Improving a nanobody against a DNA starvation/stationary phase protection protein

The target is the DNA starvation/stationary phase protection protein from an Acidimicrobiia bacterium.

Target sequence: MSESDAAATTEVGGYRLQLTLVDLIDLTLQTQHVRWNLVDEESLRTQLDDFDALVRAGSDSVAGRLRELGVPPDGRIGTAYQDLLFEPLPPGPLDASRALTAFSHRLTQFGRRMSESMQILEESDPESRGVLLALHGEITQWTDRLAVGS

Starting nanobody: QVQLVESVGGLVQPGDSLRLSCAASGPISNVPLMAWFRQVPGKEREFVSHIFYNGKAKYADSVEGRFTISRDSAKRTVYLQMNTLAPEDTAAYYCAAQIRVEGNLYRPEYYDSWGQGTLVTVSS

Folding the sequences together gives this model.
Amino acid sequence: MSESDAAATTEVGGYRLQLTLVDLIDLTLQTQHVRWNLVDEESLRTQLDDFDALVRAGSDSVAGRLRELGVPPDGRIGTAYQDLLFEPLPPGPLDASRALTAFSHRLTQFGRRMSESMQILEESDPESRGVLLALHGEITQWTDRLAVGS
Amino acid sequence: QVQLVESVGGLVQPGDSLRLSCAASGPISNVPLMAWFRQVPGKEREFVSHIFYNGKAKYADSVEGRFTISRDSAKRTVYLQMNTLAPEDTAAYYCAAQIRVEGNLYRPEYYDSWGQGTLVTVSS
């Protein structure tokens, strides 16, 4: 791979991974918001604790790959605001039905953005694609357990 | 689906400065990547500069230090400040945009949207 091709690969991978990091930061904040405002649903709150851990681990994996590319991960809220994918949650209090509906929509949007990024990175940056694929799989498994075990 | 309109170029003397602007319109308010390319008749379009939505920019070696790309998100406009112009900078300048941000970002075939071009002539 020529030096200019390597630089182009780094820029694309960096852009796509940074978008995912922004989404994960937003999901972390939205999860906390729901946990604080959820009414009378300890089972869902426990599931959200599991989701929070998953998203935090995902953030570390994405940030780690960004560092491997030589791209400083940008976790600042001001930067994330410029790229927000998700609609704001209502202020609360929240019942389980509203919380689940809101999460389902956000996870669908997140999955679509990750799938687009994975498609774009397939040939140019397969290692970054691998990070996203693993994360996508974990999110899907969590979502499937929520739908079945609820 | 992004429409791009460049400012009027000009005829200038060597050493002069000129500022081009490119206004974006369409459904996407924050275009991820905008760029300037230039073309001399009979030659391929060549990369001049690009800028991401967050302000990160890159320049071709031939213009680095003399040209500055910037953007104003509120006005949906990208600018190219061209200083210390030389006859070699004479070209049609094209604004371009890429929504997906993929492929080789220095090659024109990866850009989805293009302006009509504007002529900059630096007298010899």

All structures and outcomes here are computed predictions, not laboratory measurements.

The first candidate makes two replacements in the binder's CDR3 loop, Ile99Glu and Arg100Asn. It scores below the starting design, which remains the current lead. Ile99 has no stable target contact, but Arg100 forms a salt bridge with target Glu116, a backbone hydrogen bond with target Arg16, and a packing contact with target Ile120. The candidate cannot be placed reliably, so losing that salt bridge is only a plausible cause.

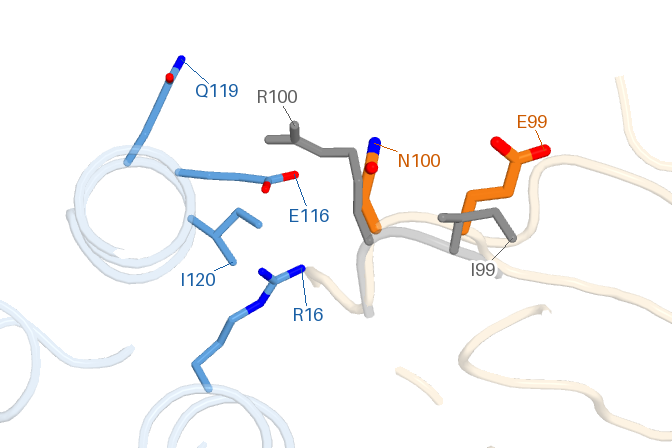
Arg100Asn and Ile99Glu with target Arg16, Glu116 and Ile120, showing old side chains in gray, new ones in orange and target residues in blue. The close-ups each come from a single predicted structure, whose polar contacts are dashed; only those that persist from model to model count as bonds in the text.

Next come Asn30Arg in CDR1 and Tyr53Asn in CDR2, which score far above the current lead. Asn30 only grazes target Gln82 and Asp83, whereas the longer arginine hydrogen-bonds to the backbone of that glutamine. Binder position 53 trades packing against target Tyr15 for a hydrogen bond to target Asp83. Either new bond may contribute, and both replacements are carried forward.

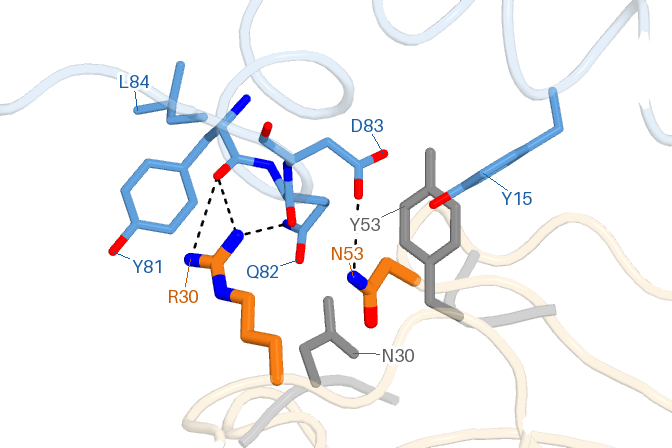
Tyr53Asn and Asn30Arg with target Tyr15, Gln82 and Asp83.

Combining Asn53Tyr, Arg100Ser and Gly103Ser gives a score far below the current lead. No dependable pose emerges. The binder gives up the asparagine that bonds to target Asp83 and the arginine that pairs with target Glu116, which may matter more than Gly103's faint contact with target Ala8 and Val12.

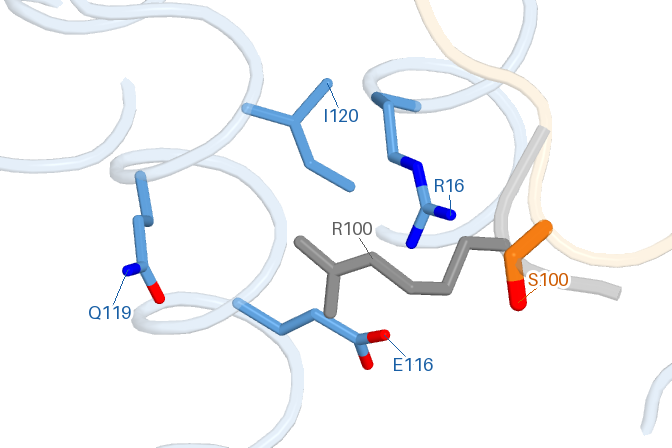
Arg100Ser with target Arg16, Glu116 and Ile120.

With Arg100Gly, Leu105Met and Tyr106Phe in CDR3, the candidate scores far below the current lead. Methionine rests against target Glu11 and Val12 just as leucine does. Glycine keeps the backbone bond to target Arg16, and binder Val101 adds one, but the contacts with target Glu116 and Ile120 vanish. Phenylalanine lies against target Ala7 and Ala8 yet lacks the hydroxyl that bonds to target Glu11. The lost polar contacts are the likeliest causes.

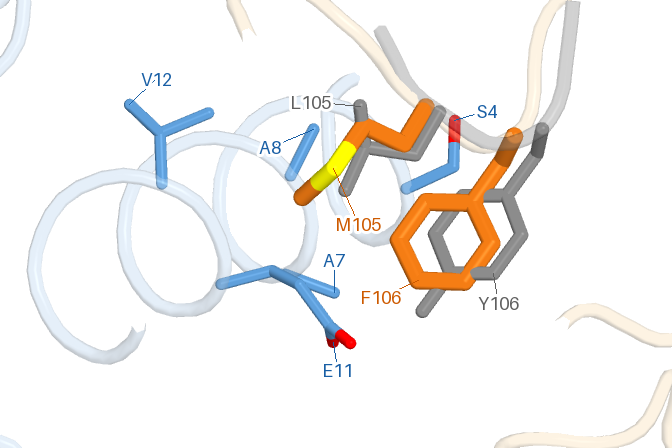
Tyr106Phe and Leu105Met with target Ala8, Glu11 and Val12.

Arg30Ile, Asn54Arg and Arg100Tyr together score far below the current lead. The original residues engage target Gln82, Thr79 and Glu116, respectively. The new arrangement is uncertain, though isoleucine's side chain cannot donate a hydrogen bond and tyrosine cannot supply arginine's charge.

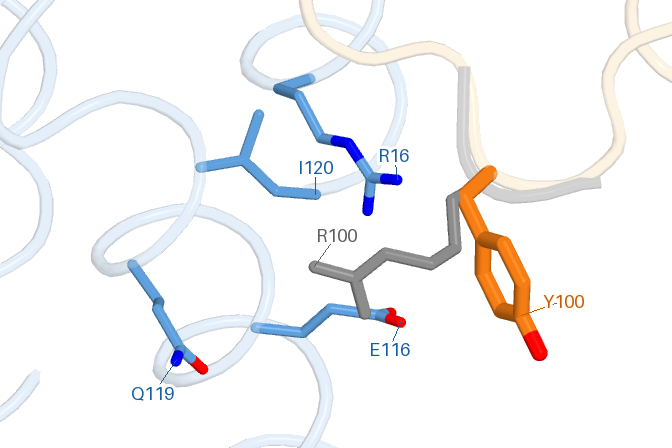
Arg100Tyr with target Arg16, Glu116 and Ile120.

Pairing Pro32Glu in CDR1 with Lys58Tyr in CDR2 scores about level with the current lead, which stays. Proline merely brushes target Tyr15, while glutamate packs against it and forms a salt bridge with target Arg16. Tyrosine, like lysine, lies against target Glu11. In CDR3, Val101 and Tyr106 gain packing, but Arg100 loses its backbone bond to target Arg16 and Leu105 its contact with target Glu11. Gains and losses may cancel.

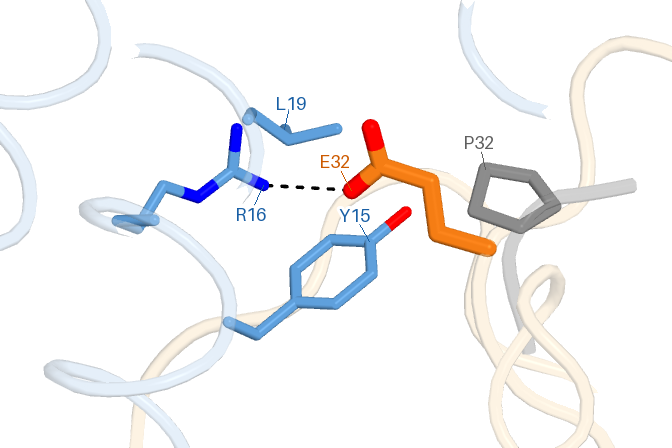
Pro32Glu with target Tyr15, Arg16 and Leu19.

A candidate carrying Phe52Leu and Leu105Glu scores far below the current lead. Binder Phe52 covers target Glu11 and Tyr15, and binder Leu105 covers target Glu11 and Val12. Without a trustworthy pose, one can only infer a cost from removing the aromatic ring or putting an acid beside another acid.

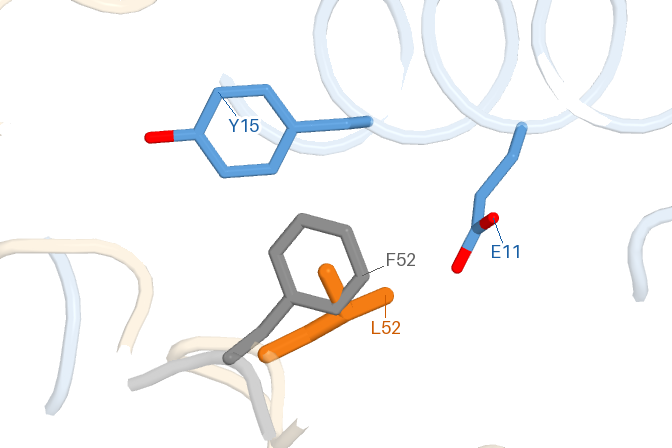
Phe52Leu, overlaid on the earlier pose, with target Glu11 and Tyr15.

Introducing Asn54Ile, Val101His and Gly103His drops the score far below the current lead. Asn54 sits against target Thr79, Val101 against target Tyr15, and Gly103 near target Ala8 and Val12. Bulky histidines might crowd CDR3 against the target helix, but the modelled complex is too uncertain to tell.

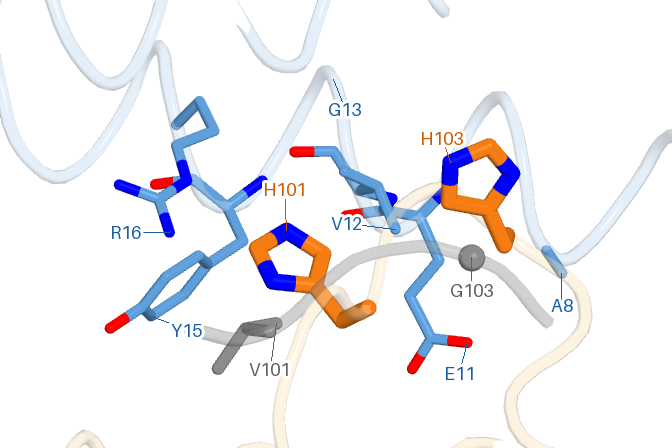
Val101His and Gly103His, overlaid on the earlier pose, with target Ala8, Val12 and Tyr15.

Another CDR3 set, Glu102Leu, Gly103Arg and Tyr106Trp, scores far below the current lead. It alters the residue touching target Ile120, puts a long side chain where glycine has none, and removes the hydroxyl that bonds to target Glu11. No convincing pose is available to separate these effects.

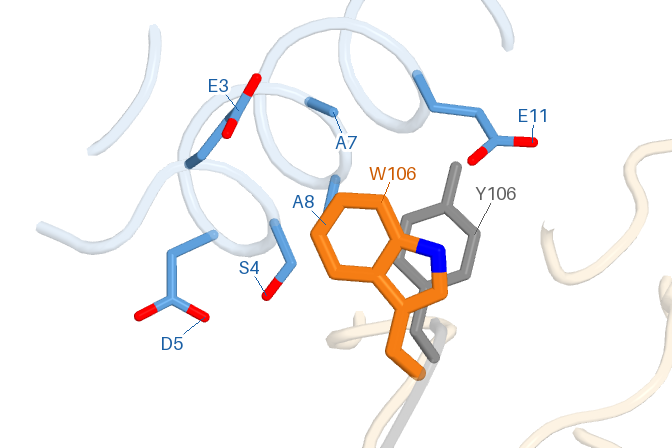
Tyr106Trp, overlaid on the earlier pose, with target Ser4, Ala8 and Glu11.

Asn54Leu, Lys58Tyr and Asn104Lys together score above the current lead, and all three are kept. Where Asn54 touches target Thr79, leucine settles against target Tyr15, Gln18, Leu19 and Val22, a largely hydrophobic helical patch that suits it. Tyr58 preserves packing against target Glu11. Lys104 forms a salt bridge with target Asp5 in place of a hydrogen bond, and binder Asn53 gains a hydrogen bond to target Tyr15. The leucine is an appealing explanation, but its effect is not isolated.

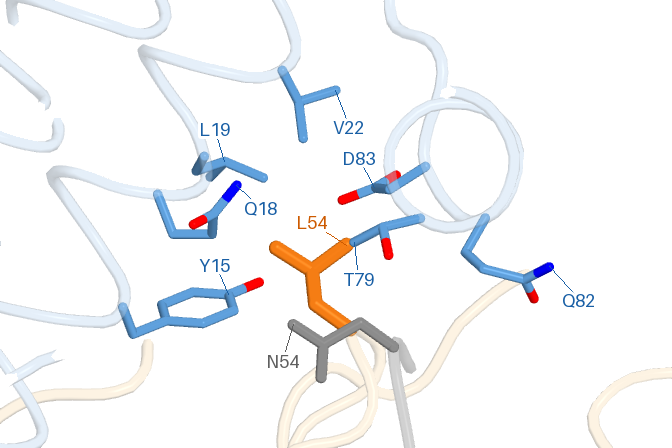
Asn54Leu with target Tyr15, Gln18, Leu19 and Val22.

On its own, Tyr106Leu scores far below the current lead. The tyrosine lies across target Ser4, Ala8 and Glu11 and hydrogen-bonds to that glutamate. The leucine variant has no settled pose. This single replacement shows that the prediction depends on Tyr106, probably through its ring, its hydroxyl or both.

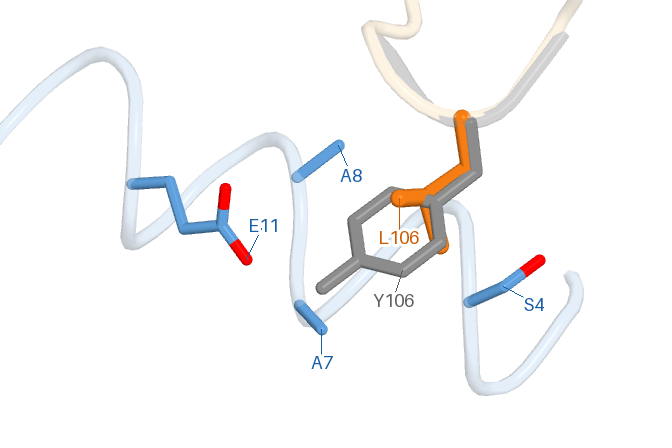
Tyr106Leu, overlaid on the earlier pose, with target Ser4, Ala8 and Glu11.

The single replacement Tyr58Leu also scores far below the current lead, with no reliable placement. Both lysine and tyrosine at this binder position pack against target Glu11, so leucine may lack the reach or polar tip that suits an acidic neighbor.

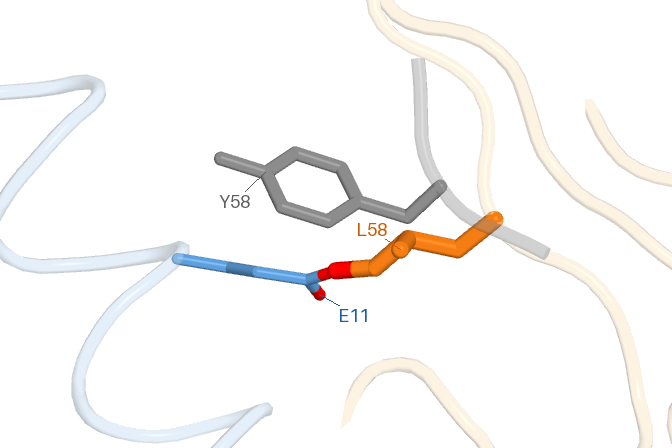
Tyr58Leu with target Glu11.

For Leu54Tyr, Tyr106Arg and Arg107Ala, the score lands far below the current lead. The binder loses the leucine on the hydrophobic patch, the tyrosine bonded to target Glu11, and the arginine paired with target Asp5. New contacts cannot be assigned, but given the Tyr106Leu result, losing that tyrosine could be enough.

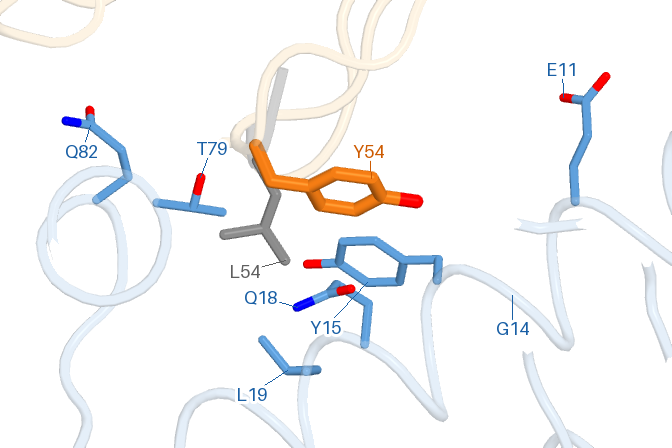
Leu54Tyr, overlaid on the earlier pose, with target Tyr15, Gln18 and Leu19.

Pro32Glu now returns alone. It scores far above the current lead and is carried forward. Glutamate again packs against target Tyr15 and pairs with target Arg16, while the binder's framework Arg71 gains a hydrogen bond to target Gln82 and its Val101 reaches target Val12. Complementary charge probably helps. The same replacement gave no gain alongside Lys58Tyr in an earlier lead, so its value appears to depend on the surrounding sequence.

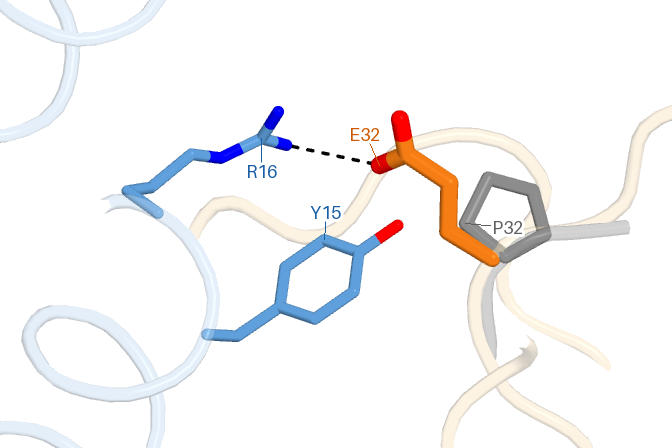
Pro32Glu with target Tyr15 and Arg16.

In CDR2, His50Phe, Asn53Met and Tyr58Arg score far below the current lead. Phenylalanine loses histidine's hydrogen bond to target Glu11, and binder Tyr106 loses its own as well. Methionine still touches target Asp83 but bonds to neither it nor target Tyr15. A new salt bridge from Arg58 to target Glu11 apparently cannot compensate.

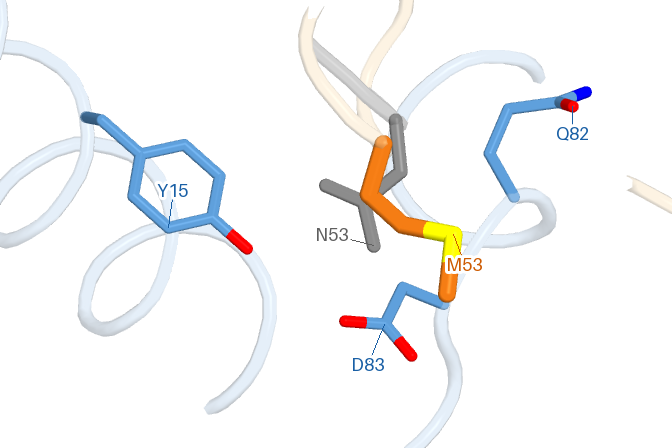
Asn53Met with target Tyr15, Gln82 and Asp83.

The candidate with Glu32Arg, Tyr106Phe and Arg107Lys scores far below the current lead. Arg32 bonds to target Tyr15 and pairs with target Asp83, but brings positive charge close to target Arg16 and Arg113. Phe106 keeps its packing without the hydrogen bond to target Glu11. Binder positions 30 and 107 also lose their salt bridges to target Asp83 and Asp5, respectively. Repulsion and lost bonds may both contribute.

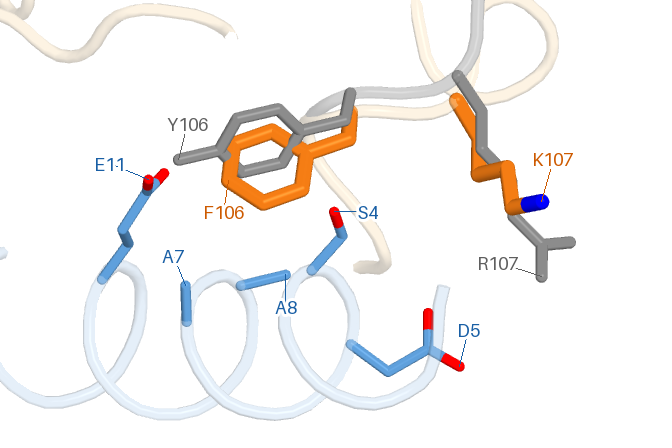
Tyr106Phe and Arg107Lys with target Asp5, Ala8 and Glu11.

Tested alone, His50Lys scores far below the current lead. Histidine hydrogen-bonds to target Glu11, and although lysine looks like a natural partner for an acid, it yields no credible pose. Shape and bonding geometry seem to matter more here than charge.

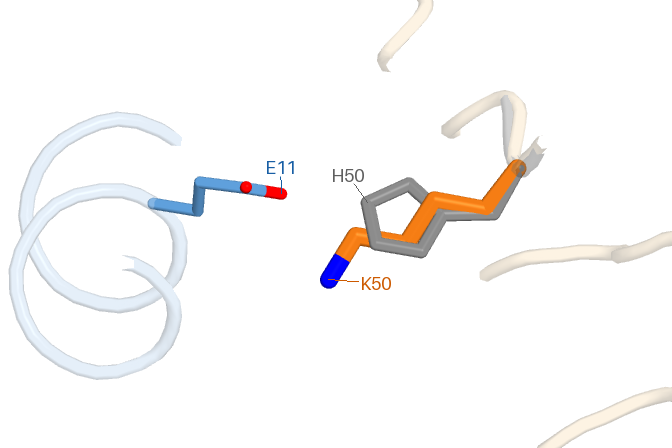
His50Lys, overlaid on the earlier pose, with target Glu11.

Arg107Asn scores roughly even with the current lead and is not adopted. Arginine forms a salt bridge with target Asp5, whereas asparagine makes no lasting contact, which suggests that this bridge adds little.

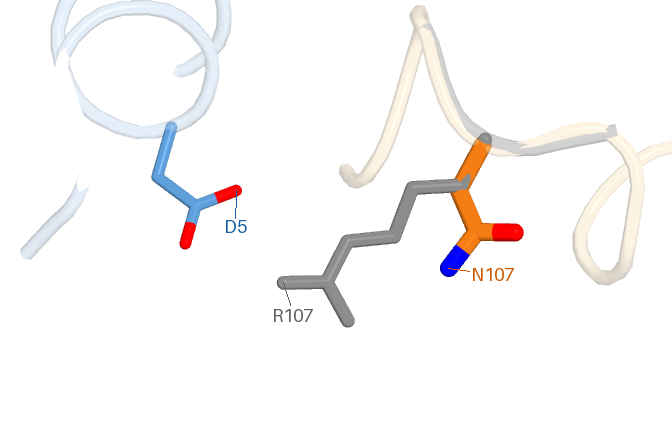
Arg107Asn with target Asp5.

The best design overall carries Asn30Arg, Pro32Glu, Tyr53Asn, Asn54Leu, Lys58Tyr and Asn104Lys. It scores far above the start, and its interface is predicted with confidence.

Final nanobody: QVQLVESVGGLVQPGDSLRLSCAASGPISRVELMAWFRQVPGKEREFVSHIFNLGKAYYADSVEGRFTISRDSAKRTVYLQMNTLAPEDTAAYYCAAQIRVEGKLYRPEYYDSWGQGTLVTVSS

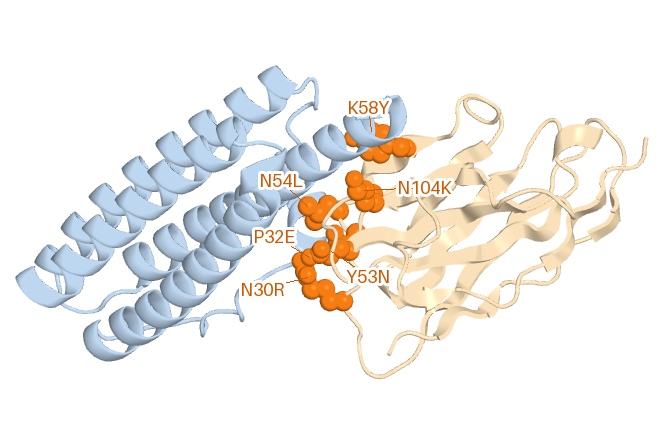
The final complex, with the target pale blue, the binder pale orange and side chains that differ from the start as orange spheres.

The predictions favor a binder that surrounds target Glu11 with His50 and Tyr106 as hydrogen-bond partners and a long, polar-tipped residue such as Tyr58. They also favor an acid at binder position 32, facing target Arg16. Single replacements support each of these choices.

Evidence from combined replacements is less direct. It favors Arg30 and Asn53 near target Gln82 and Asp83, Leu54 on the hydrophobic patch around target Leu19, and Arg100 opposite target Glu116. It also supports keeping the binder's nonpolar Phe52, Val101 and Leu105 along the target helix bearing Val12 and Tyr15.

The predictions disfavor leucine at binder positions 58 and 106, lysine at 50 and, less certainly, positive charge at 32 or removal of Arg100. They do not reward every salt bridge, since the one from binder Arg107 appears dispensable.